# Mutating a minibinder against a Campylobacter YopX family protein

We started with a helical minibinder of 67 residues, modeled against a YopX family protein from Campylobacter, or possibly one domain of it. Every structure and every change in binding was computed, and none was measured at the bench.

The target: MREIKFRAWLESLQVMVFVHKIEFLDGRNYKIFFKNLQNGEYIDCALAPSSLISRSSAKGDRFVLMQYTGEVDQNGIEICEGDVVISYDTDALPGDEGIIVFQEGALGFLSDEKEFFPFTDTPAGSMDIVGNIHKNPGFLLEKKNERN

The starting binder: MKFSPRRRAAYEAMLEFLEENRGDLEESEAEFVAEAKEILRKVDSVSEDVANRFFLKLYRLYKRYRR

The two are predicted to dock like this:
Amino acid sequence: MREIKFRAWLESLQVMVFVHKIEFLDGRNYKIFFKNLQNGEYIDCALAPSSLISRSSAKGDRFVLMQYTGEVDQNGIEICEGDVVISYDTDALPGDEGIIVFQEGALGFLSDEKEFFPFTDTPAGSMDIVGNIHKNPGFLLEKKNERN
Amino acid sequence: MKFSPRRRAAYEAMLEFLEENRGDLEESEAEFVAEAKEILRKVDSVSEDVANRFFLKLYRLYKRYRR
């Protein structure tokens, strides 16, 4: 049975939280529920993806929801959308950097060259999680103050 | 162990390449490569986050010069 798990990046607070409940609303709207780590005490907080609906709601009113893929990397670490990984599927060191995305109806590896490989084509067991796009925005380091 | 054998081999390969091409690096980049080399000696005594950040930063620097 596939586990269904999510995490969320809280943009205001700049923290990653585990999502323990999702309440689906009409249409595409939903709320996520998470423990508020800022208080050191478990407080059930809720956020919706629309900032217009919850202006005065819980702190950190923008978030990015990410789904765990059900796959683990070479070290047994659960892989999630937005993870930055190195893929060793080609056997070439030091491997290929990419991010884990949902694209073309599947979860998979999106390379730096923007080529997409679903997990059925690129095994998760050959991957190495080295960060994620929210804590490590340096995946976009090509945009730094240097010409590439 | 913060670095699996595969990750360590990749890290060492990237260090070797960048050191061989040291003349092409900016001063701050060369300083980082020296720091990254020292991190290998103590990788198990730093946090996993620090170890991952060093690996990813070294990888991205390598890719800039390897094209």
């Amino acid at each position: 049975m596939r586990e269904i798990k999510f995490r969320a990046w809280l943009e205001s607070l700049q923290v990653m939280v585990f999502v323990h409940k999702i309440e689906f609303l009409d249409g595409r709207n939903y709320k996520i529920f998470f423990k508020n780590l800022q208080n050191g005490e478990y407080i059930d907080c809720a956020l919706a993806p629309s900032s217009l609906i919850s202006r005065s709601s819980a702190k950190g009113d923008r978030f990015v929801l990410m789904q765990y893929t059900g796959e683990v990397d070479q070290n047994g670490i659960e892989i999630c959308e937005g993870d930055v990984v190195i893929s060793y599927d080609t056997d070439a060191l030091p491997g290929d950097e990419g991010i884990i995305v949902f694209q073309e109806g599947a979860l998979g590896f999106l390379s730096d060259e923007k080529e997409f490989f679903p997990f059925t084509d690129t095994p998760a067991g050959s991957m190495d999680i080295v960060g994620n796009i929210h804590k490590n925005p340096g995946f976009l380091l090509e945009k730094k103050n240097e010409r590439n | 162990m913060k670095f699996s054998p595969r990750r360590r081999a990749a890290y060492e390969a990237m260090l070797e390449f960048l050191e061989e091409n040291r003349g092409d690096l900016e001063e701050s980049e060369a300083e980082f490569v020296a720091e990254a080399k020292e991190i290998l000696r103590k990788v198990d005594s730093v946090s996993e986050d620090v170890a991952n950040r060093f690996f990813l930063k070294l990888y991205r620097l390598y890719k800039r010069y390897r094209r």

The binder lay across target strands and loops, using its first and third helices. From helix 1, R6 rested against target Y88, while R7 formed a salt bridge with D128 and a hydrogen bond to the backbone of I129. Binder A10 and M14, joined by Y62 from helix 3, gathered around target P94. Along helix 3, N52, F55 and L56 covered a hydrophobic patch formed by target V84, I86 and V130. Binder Y59 reached from I86 to the P94 loop, and R60 paired with target E97 and touched F139.

All mutations were in the binder, and each mutant was compared with the working design, meaning the best one so far.

## 1. M14K and K57R

M14 sat against target P94, while K57 had no steady partner. Predicted affinity fell steeply, and the model could no longer place the binder with confidence. Lysine put a charge against a nonpolar proline ring, which makes it a likelier culprit than the conservative swap at 57.

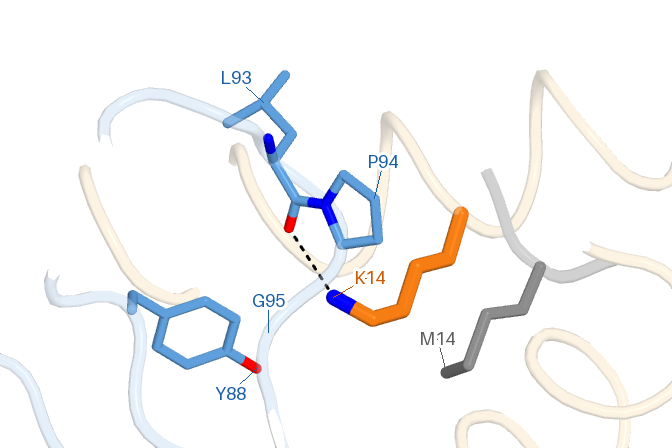
M14K near target Y88, L93, P94 and G95, with the old side chain gray, the new one orange and target residues blue. In every panel, a dashed line is a polar contact in that particular model; the description keeps to bonds found in a majority of the models.

## 2. F55V and R67K

F55 covered target I86 and V130, and R67, at the binder's tail, made no lasting contact. The modeling suggested much looser binding, with no dependable pose. Valine was probably too short to span the patch that the aromatic ring had covered.

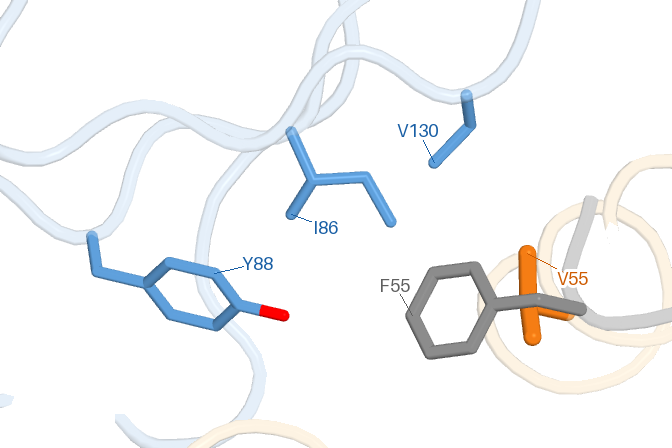
F55V beside target I86, Y88 and V130.

## 3. A10V and Y62S

Here both original residues touched target P94. We logged a large drop in predicted affinity, and the docking became uncertain. Valine may have crowded the proline, or serine may have left it uncovered; this pair could not tell us which.

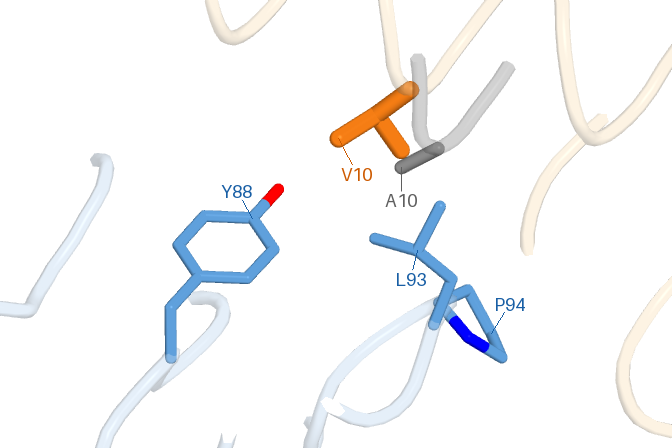
A10V with target Y88, L93 and P94.

## 4. E26M and L56V

Loop residue E26 had no stable contact, whereas L56 lay on target V84 and V130. This mutant gave a heavy loss in computed affinity and no trustworthy pose. Valine reaches less far than leucine and suits a helix less well, so it may have weakened the hydrophobic contact.

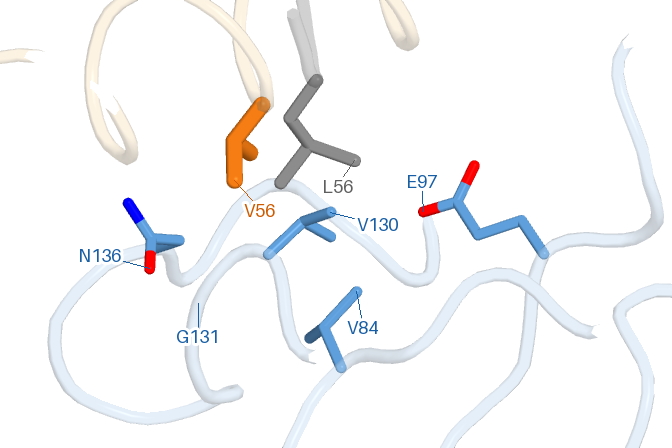
L56V facing target V84, E97, V130 and N136.

## 5. R6I and A10R

R6 leaned on target Y88, and A10 on P94. The model suggested that the pair loosened binding, and it left the binder's position in doubt. A long, charged arginine plausibly fitted badly where only a methyl group had been, though isoleucine could have contributed.

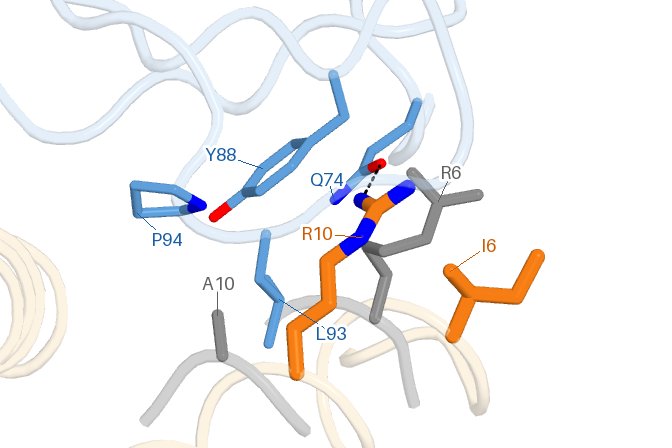
A10R and R6I near target Q74, Y88, L93 and P94.

## 6. R64K and R67Q

Both arginines lay near the binder's C terminus, without steady target contacts. Predicted affinity came out about the same, so we kept the starting design. Neither replacement found a partner, which suggested that these side chains mattered little to the interface.

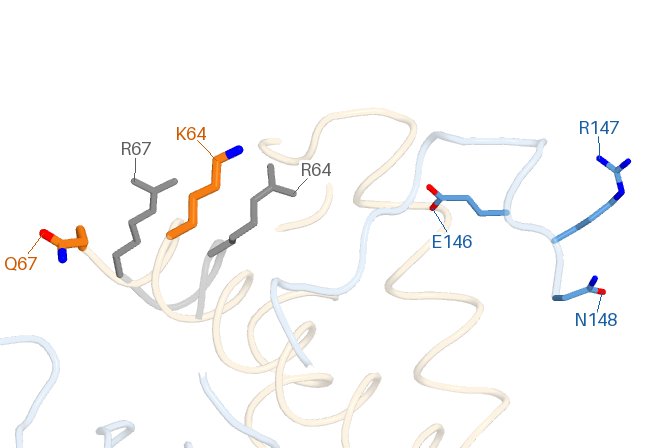
R64K and R67Q with target E146, R147 and N148.

## 7. A51V and L56F

A51 had no regular contact with the target, and L56 met V84 and V130. This mutant was predicted to bind far more weakly, and no reliable pose emerged. With mutants carrying a smaller and a larger residue at 56 both losing, leucine looked like a close fit, although each had a companion mutation.

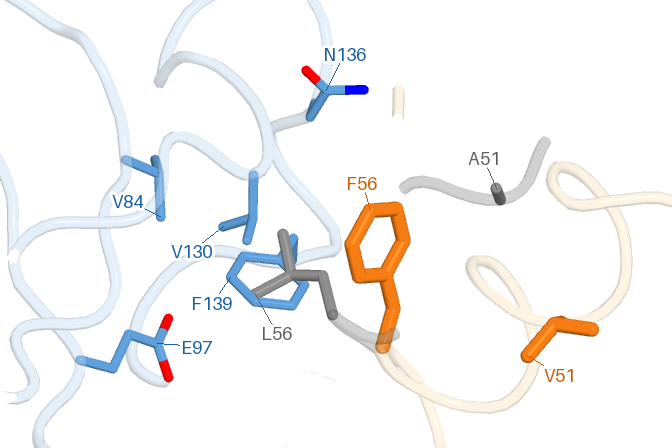
L56F and A51V near target V84, E97, V130 and F139.

## 8. D24K and R64K

Neither D24, in helix 1, nor R64 held on to the target. The modeled complex suggested essentially unchanged binding, and the working design stayed. Neither lysine made a steady contact, while binder R60 lost its touch on target F139. Apparently that contact was dispensable, and a charge reversal at 24 was tolerated.

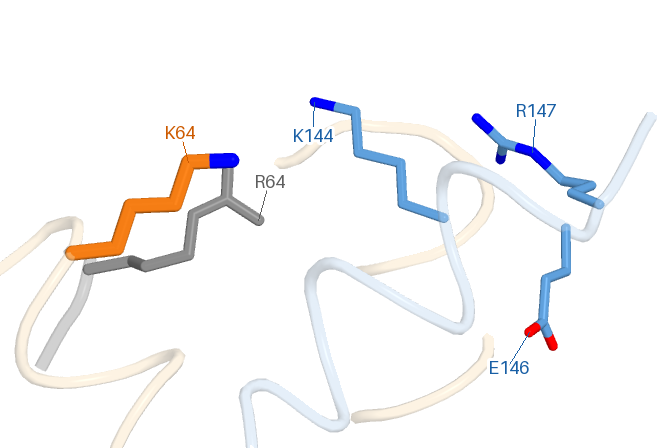
R64K alongside target K144, E146 and R147.

## 9. A10S and N52A

A10 touched target P94, and N52 lay against V130. We recorded a sharp decline in predicted affinity, with the binder's placement unresolved. Serine brought a hydroxyl to a nonpolar contact, and alanine offered less surface to V130. Either could have been costly.

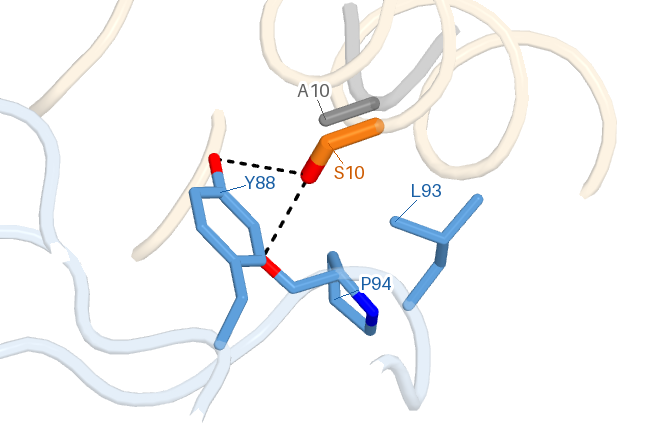
A10S next to target Y88, L93 and P94.

## 10. A9L and F55L

A9 only grazed target L93, while F55 spanned I86 and V130. Computed affinity dropped a long way, and the model found no convincing pose. Leucine kept position 55 hydrophobic but, like valine, lacked the broad ring that this patch may need. Added bulk at 9 could also have interfered.

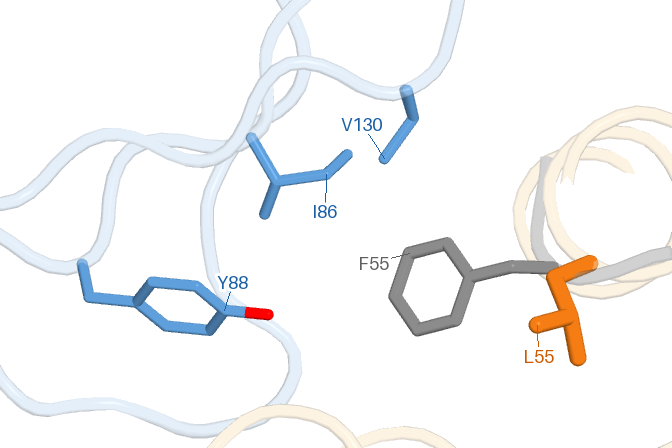
F55L, overlaid on the working design's pose, with target I86, Y88 and V130.

## 11. E29K and Y62V

E29, in helix 2, had no steady partner, and Y62 flanked target P94. The modeling pointed to a much weaker complex of uncertain geometry. A short, branched valine may have failed to reach the proline, though we could not exclude an effect of the charge reversal.

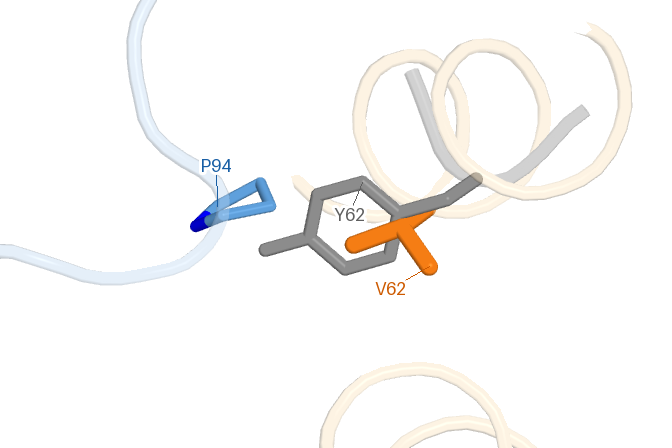
Y62V beside target P94.

## 12. S4A and N52A

S4 brushed target Q74 and N75, and N52 contacted V130. Predicted affinity went down, and the pose was again unreliable. Both mutants carrying N52A had now lost, hinting that asparagine's extra reach mattered. This loss was the smaller one, so A10S may have added a penalty of its own earlier.

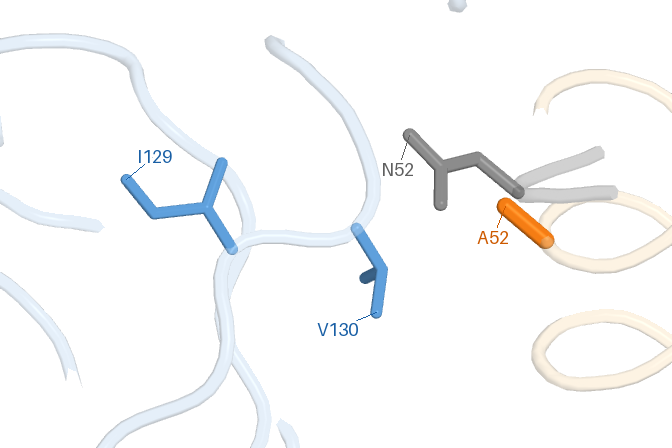
N52A near target I129 and V130.

## 13. R6L and R7Y

R6 rested on target Y88, while R7 bonded to D128 and the backbone of I129. This pair brought a large predicted loss, with no well-defined docking. Tyrosine cannot form a salt bridge with aspartate, so losing that anchor was a reasonable explanation, though R6L came with it.

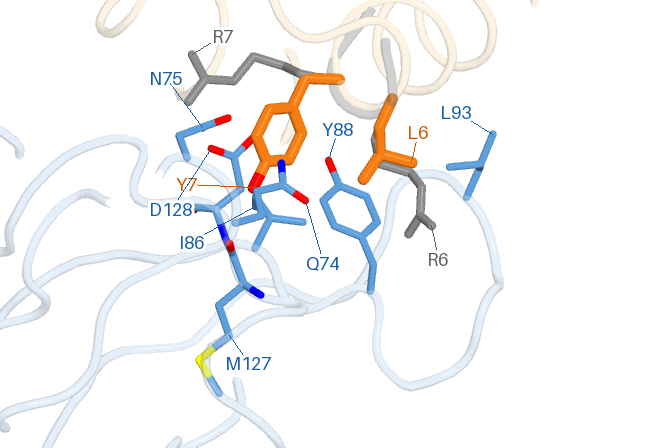
R7Y and R6L, overlaid on the working design's pose, with target Q74, Y88 and D128.

## 14. R6Y and Y62F

The original residues met target Y88 and P94, respectively. The model suggested far looser binding and could not settle on a pose. Phenylalanine removed only a hydroxyl, with no known hydrogen bond to the target, so the bulky ring at 6 was a suspect. The contacts did not resolve the question.

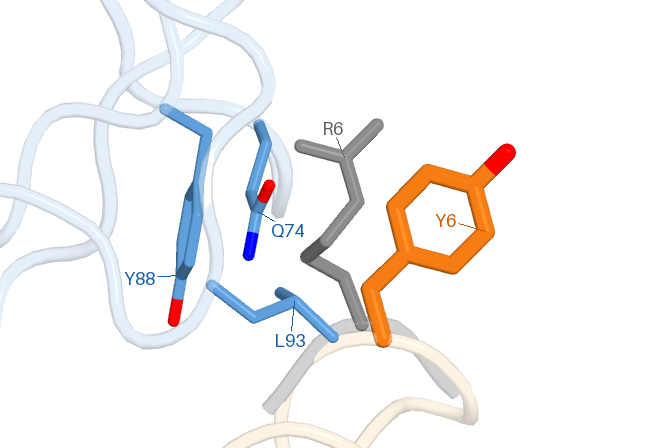
R6Y, overlaid on the working design's pose, near target Q74, Y88 and L93.

## 15. R6L and E26K

R6 touched target Y88, and E26 had no persistent contact. We logged another steep fall in computed affinity, without a credible pose. Leucine may have served Y88 poorly, or the target may have disfavored a positive charge at 26. The two effects could not be separated.

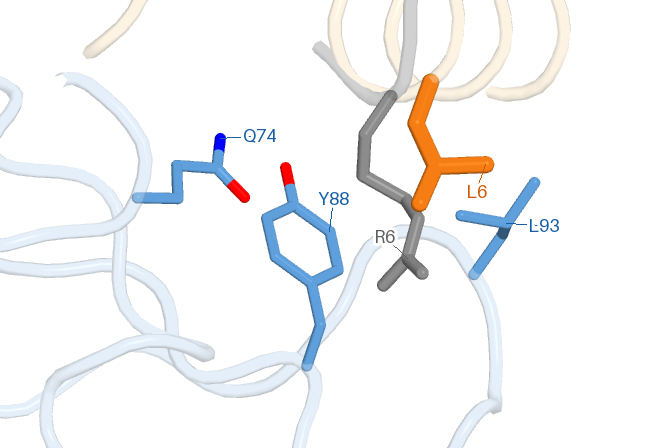
R6L, overlaid on the working design's pose, beside target Q74, Y88 and L93.

## 16. Y59H and R67Q

Y59 lay against target I86, P94, D96 and E97, with hydrogen bonds to the backbone of G95 and E97. R67 had no steady partner. Predicted affinity rose, and this mutant became the working design, with both mutations carried forward.

H59 kept the contacts with I86 and P94 and hydrogen-bonded to the backbone of P94 and G95. Binder L56 gained a contact with target E97, while R60 lost F139. The smaller, polar ring may have fitted the loop's backbone more comfortably. Q67 touched nothing steadily and had appeared in a neutral mutant, so histidine was the likelier source of the gain, though it was never tried alone.

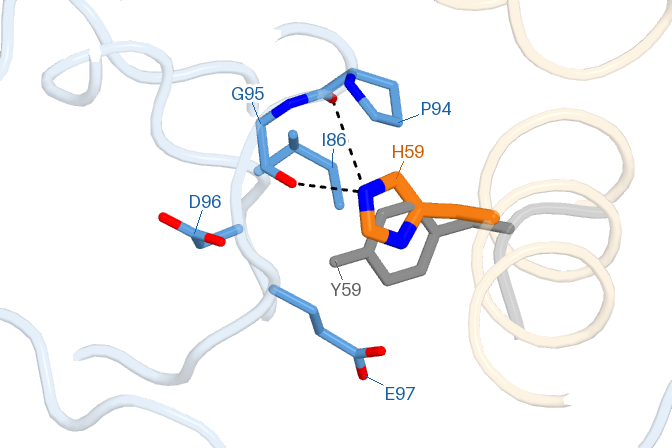
Y59H among target I86, P94, G95, D96 and E97.

## 17. E35P and R53K

In the new working design, E35 made no steady contact and R53 lay against target F139. The modeled complex suggested weaker binding, so we kept neither mutation. K53 left F139 and only skimmed N136, and P35 made no lasting contact. Lysine lacks arginine's flat surface for covering a ring, and proline may also have disturbed helix 2.

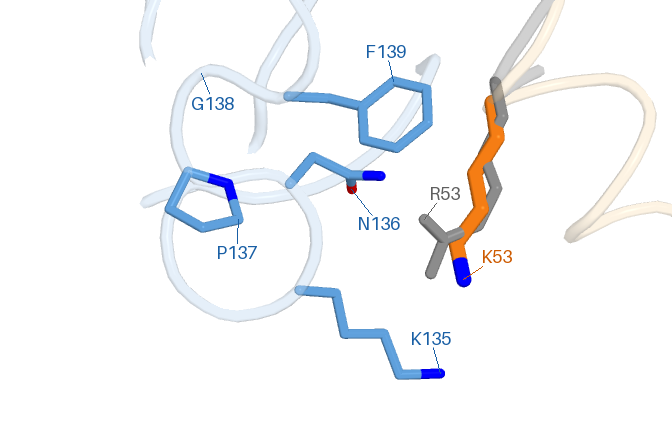
R53K near target N136, P137, G138 and F139.

## 18. R6L and Y62L

R6 still met target Y88, and Y62 still met P94. Predicted affinity held roughly level, and the working design was unchanged.

The pose shifted, however. L6 moved to target Q74, and L62 touched L93 and P94. Binder A10 and M14 came away from P94, and S4 switched its hydrogen bond from Q74 to N75. New hydrogen bonds linked binder N52 to the V130 backbone and binder H59 to Y88, perhaps offsetting the losses. Leucine at 6 could therefore be tolerated, so its earlier results may have depended on the companion mutations or the Y59 background.

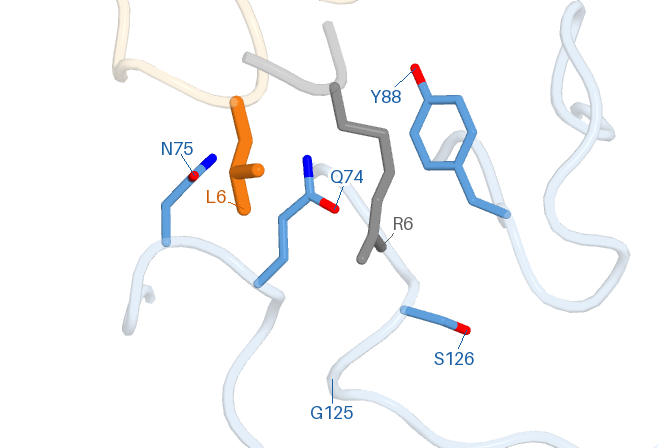
R6L with target Q74, N75 and Y88.

## 19. R6E and K57L

In the working design, R6 contacted target Y88, and K57 now contacted F139. The model predicted tighter binding, and both mutations were carried forward.

E6 and L57 kept those same partners, so a new contact at these positions did not explain the gain. Leucine plausibly gave F139 a better nonpolar surface, while glutamate could lean on Y88 and ease the crowding of positive charge near binder R7. Neither was tested alone.

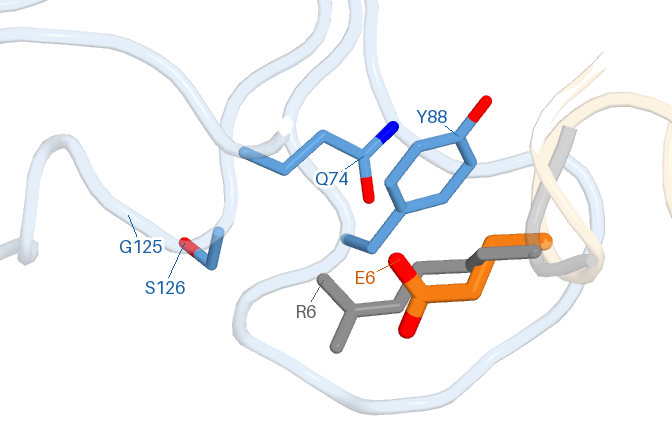
R6E near target Q74, Y88, G125 and S126.

## The resulting design and what the target favored

Mutant 19 was the best overall, carrying R6E, K57L, Y59H and R67Q. It was predicted to bind far better than the start, with a confidently modeled interface.

Its sequence: MKFSPERRAAYEAMLEFLEENRGDLEESEAEFVAEAKEILRKVDSVSEDVANRFFLLLHRLYKRYRQ

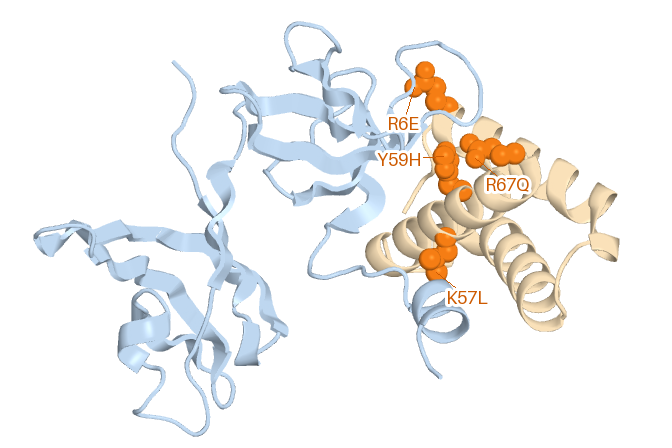
The whole final complex, with the target pale blue, the binder pale orange and side chains that differ from the start as orange spheres.

Because mutations came in pairs, the lessons for single positions are inferences. The predictions favored a close hydrophobic fit over target V84, I86 and V130, with a broad ring at binder 55, leucine at 56 and asparagine at 52. Around target P94, they favored a small alanine at 10, methionine at 14, tyrosine at 62 and a compact, hydrogen-bonding histidine at 59. Leucine at 62 was tolerated in a shifted pose.

At the edges, the favored design paired binder R7 with target D128 and R60 with E97, and set E6 against Y88 and L57 against F139. Binder S4 hydrogen-bonded to target Q74, while E26 and S28 engaged K144. Arginine looked preferable to lysine at 53, and positions 24, 64 and 67 seemed permissive.

The predictions argued against shrinking 52 or 55, resizing 56, enlarging 10 or shortening 62 to serine or valine. They also discouraged putting a charge against target P94 or giving up the salt bridge from binder R7.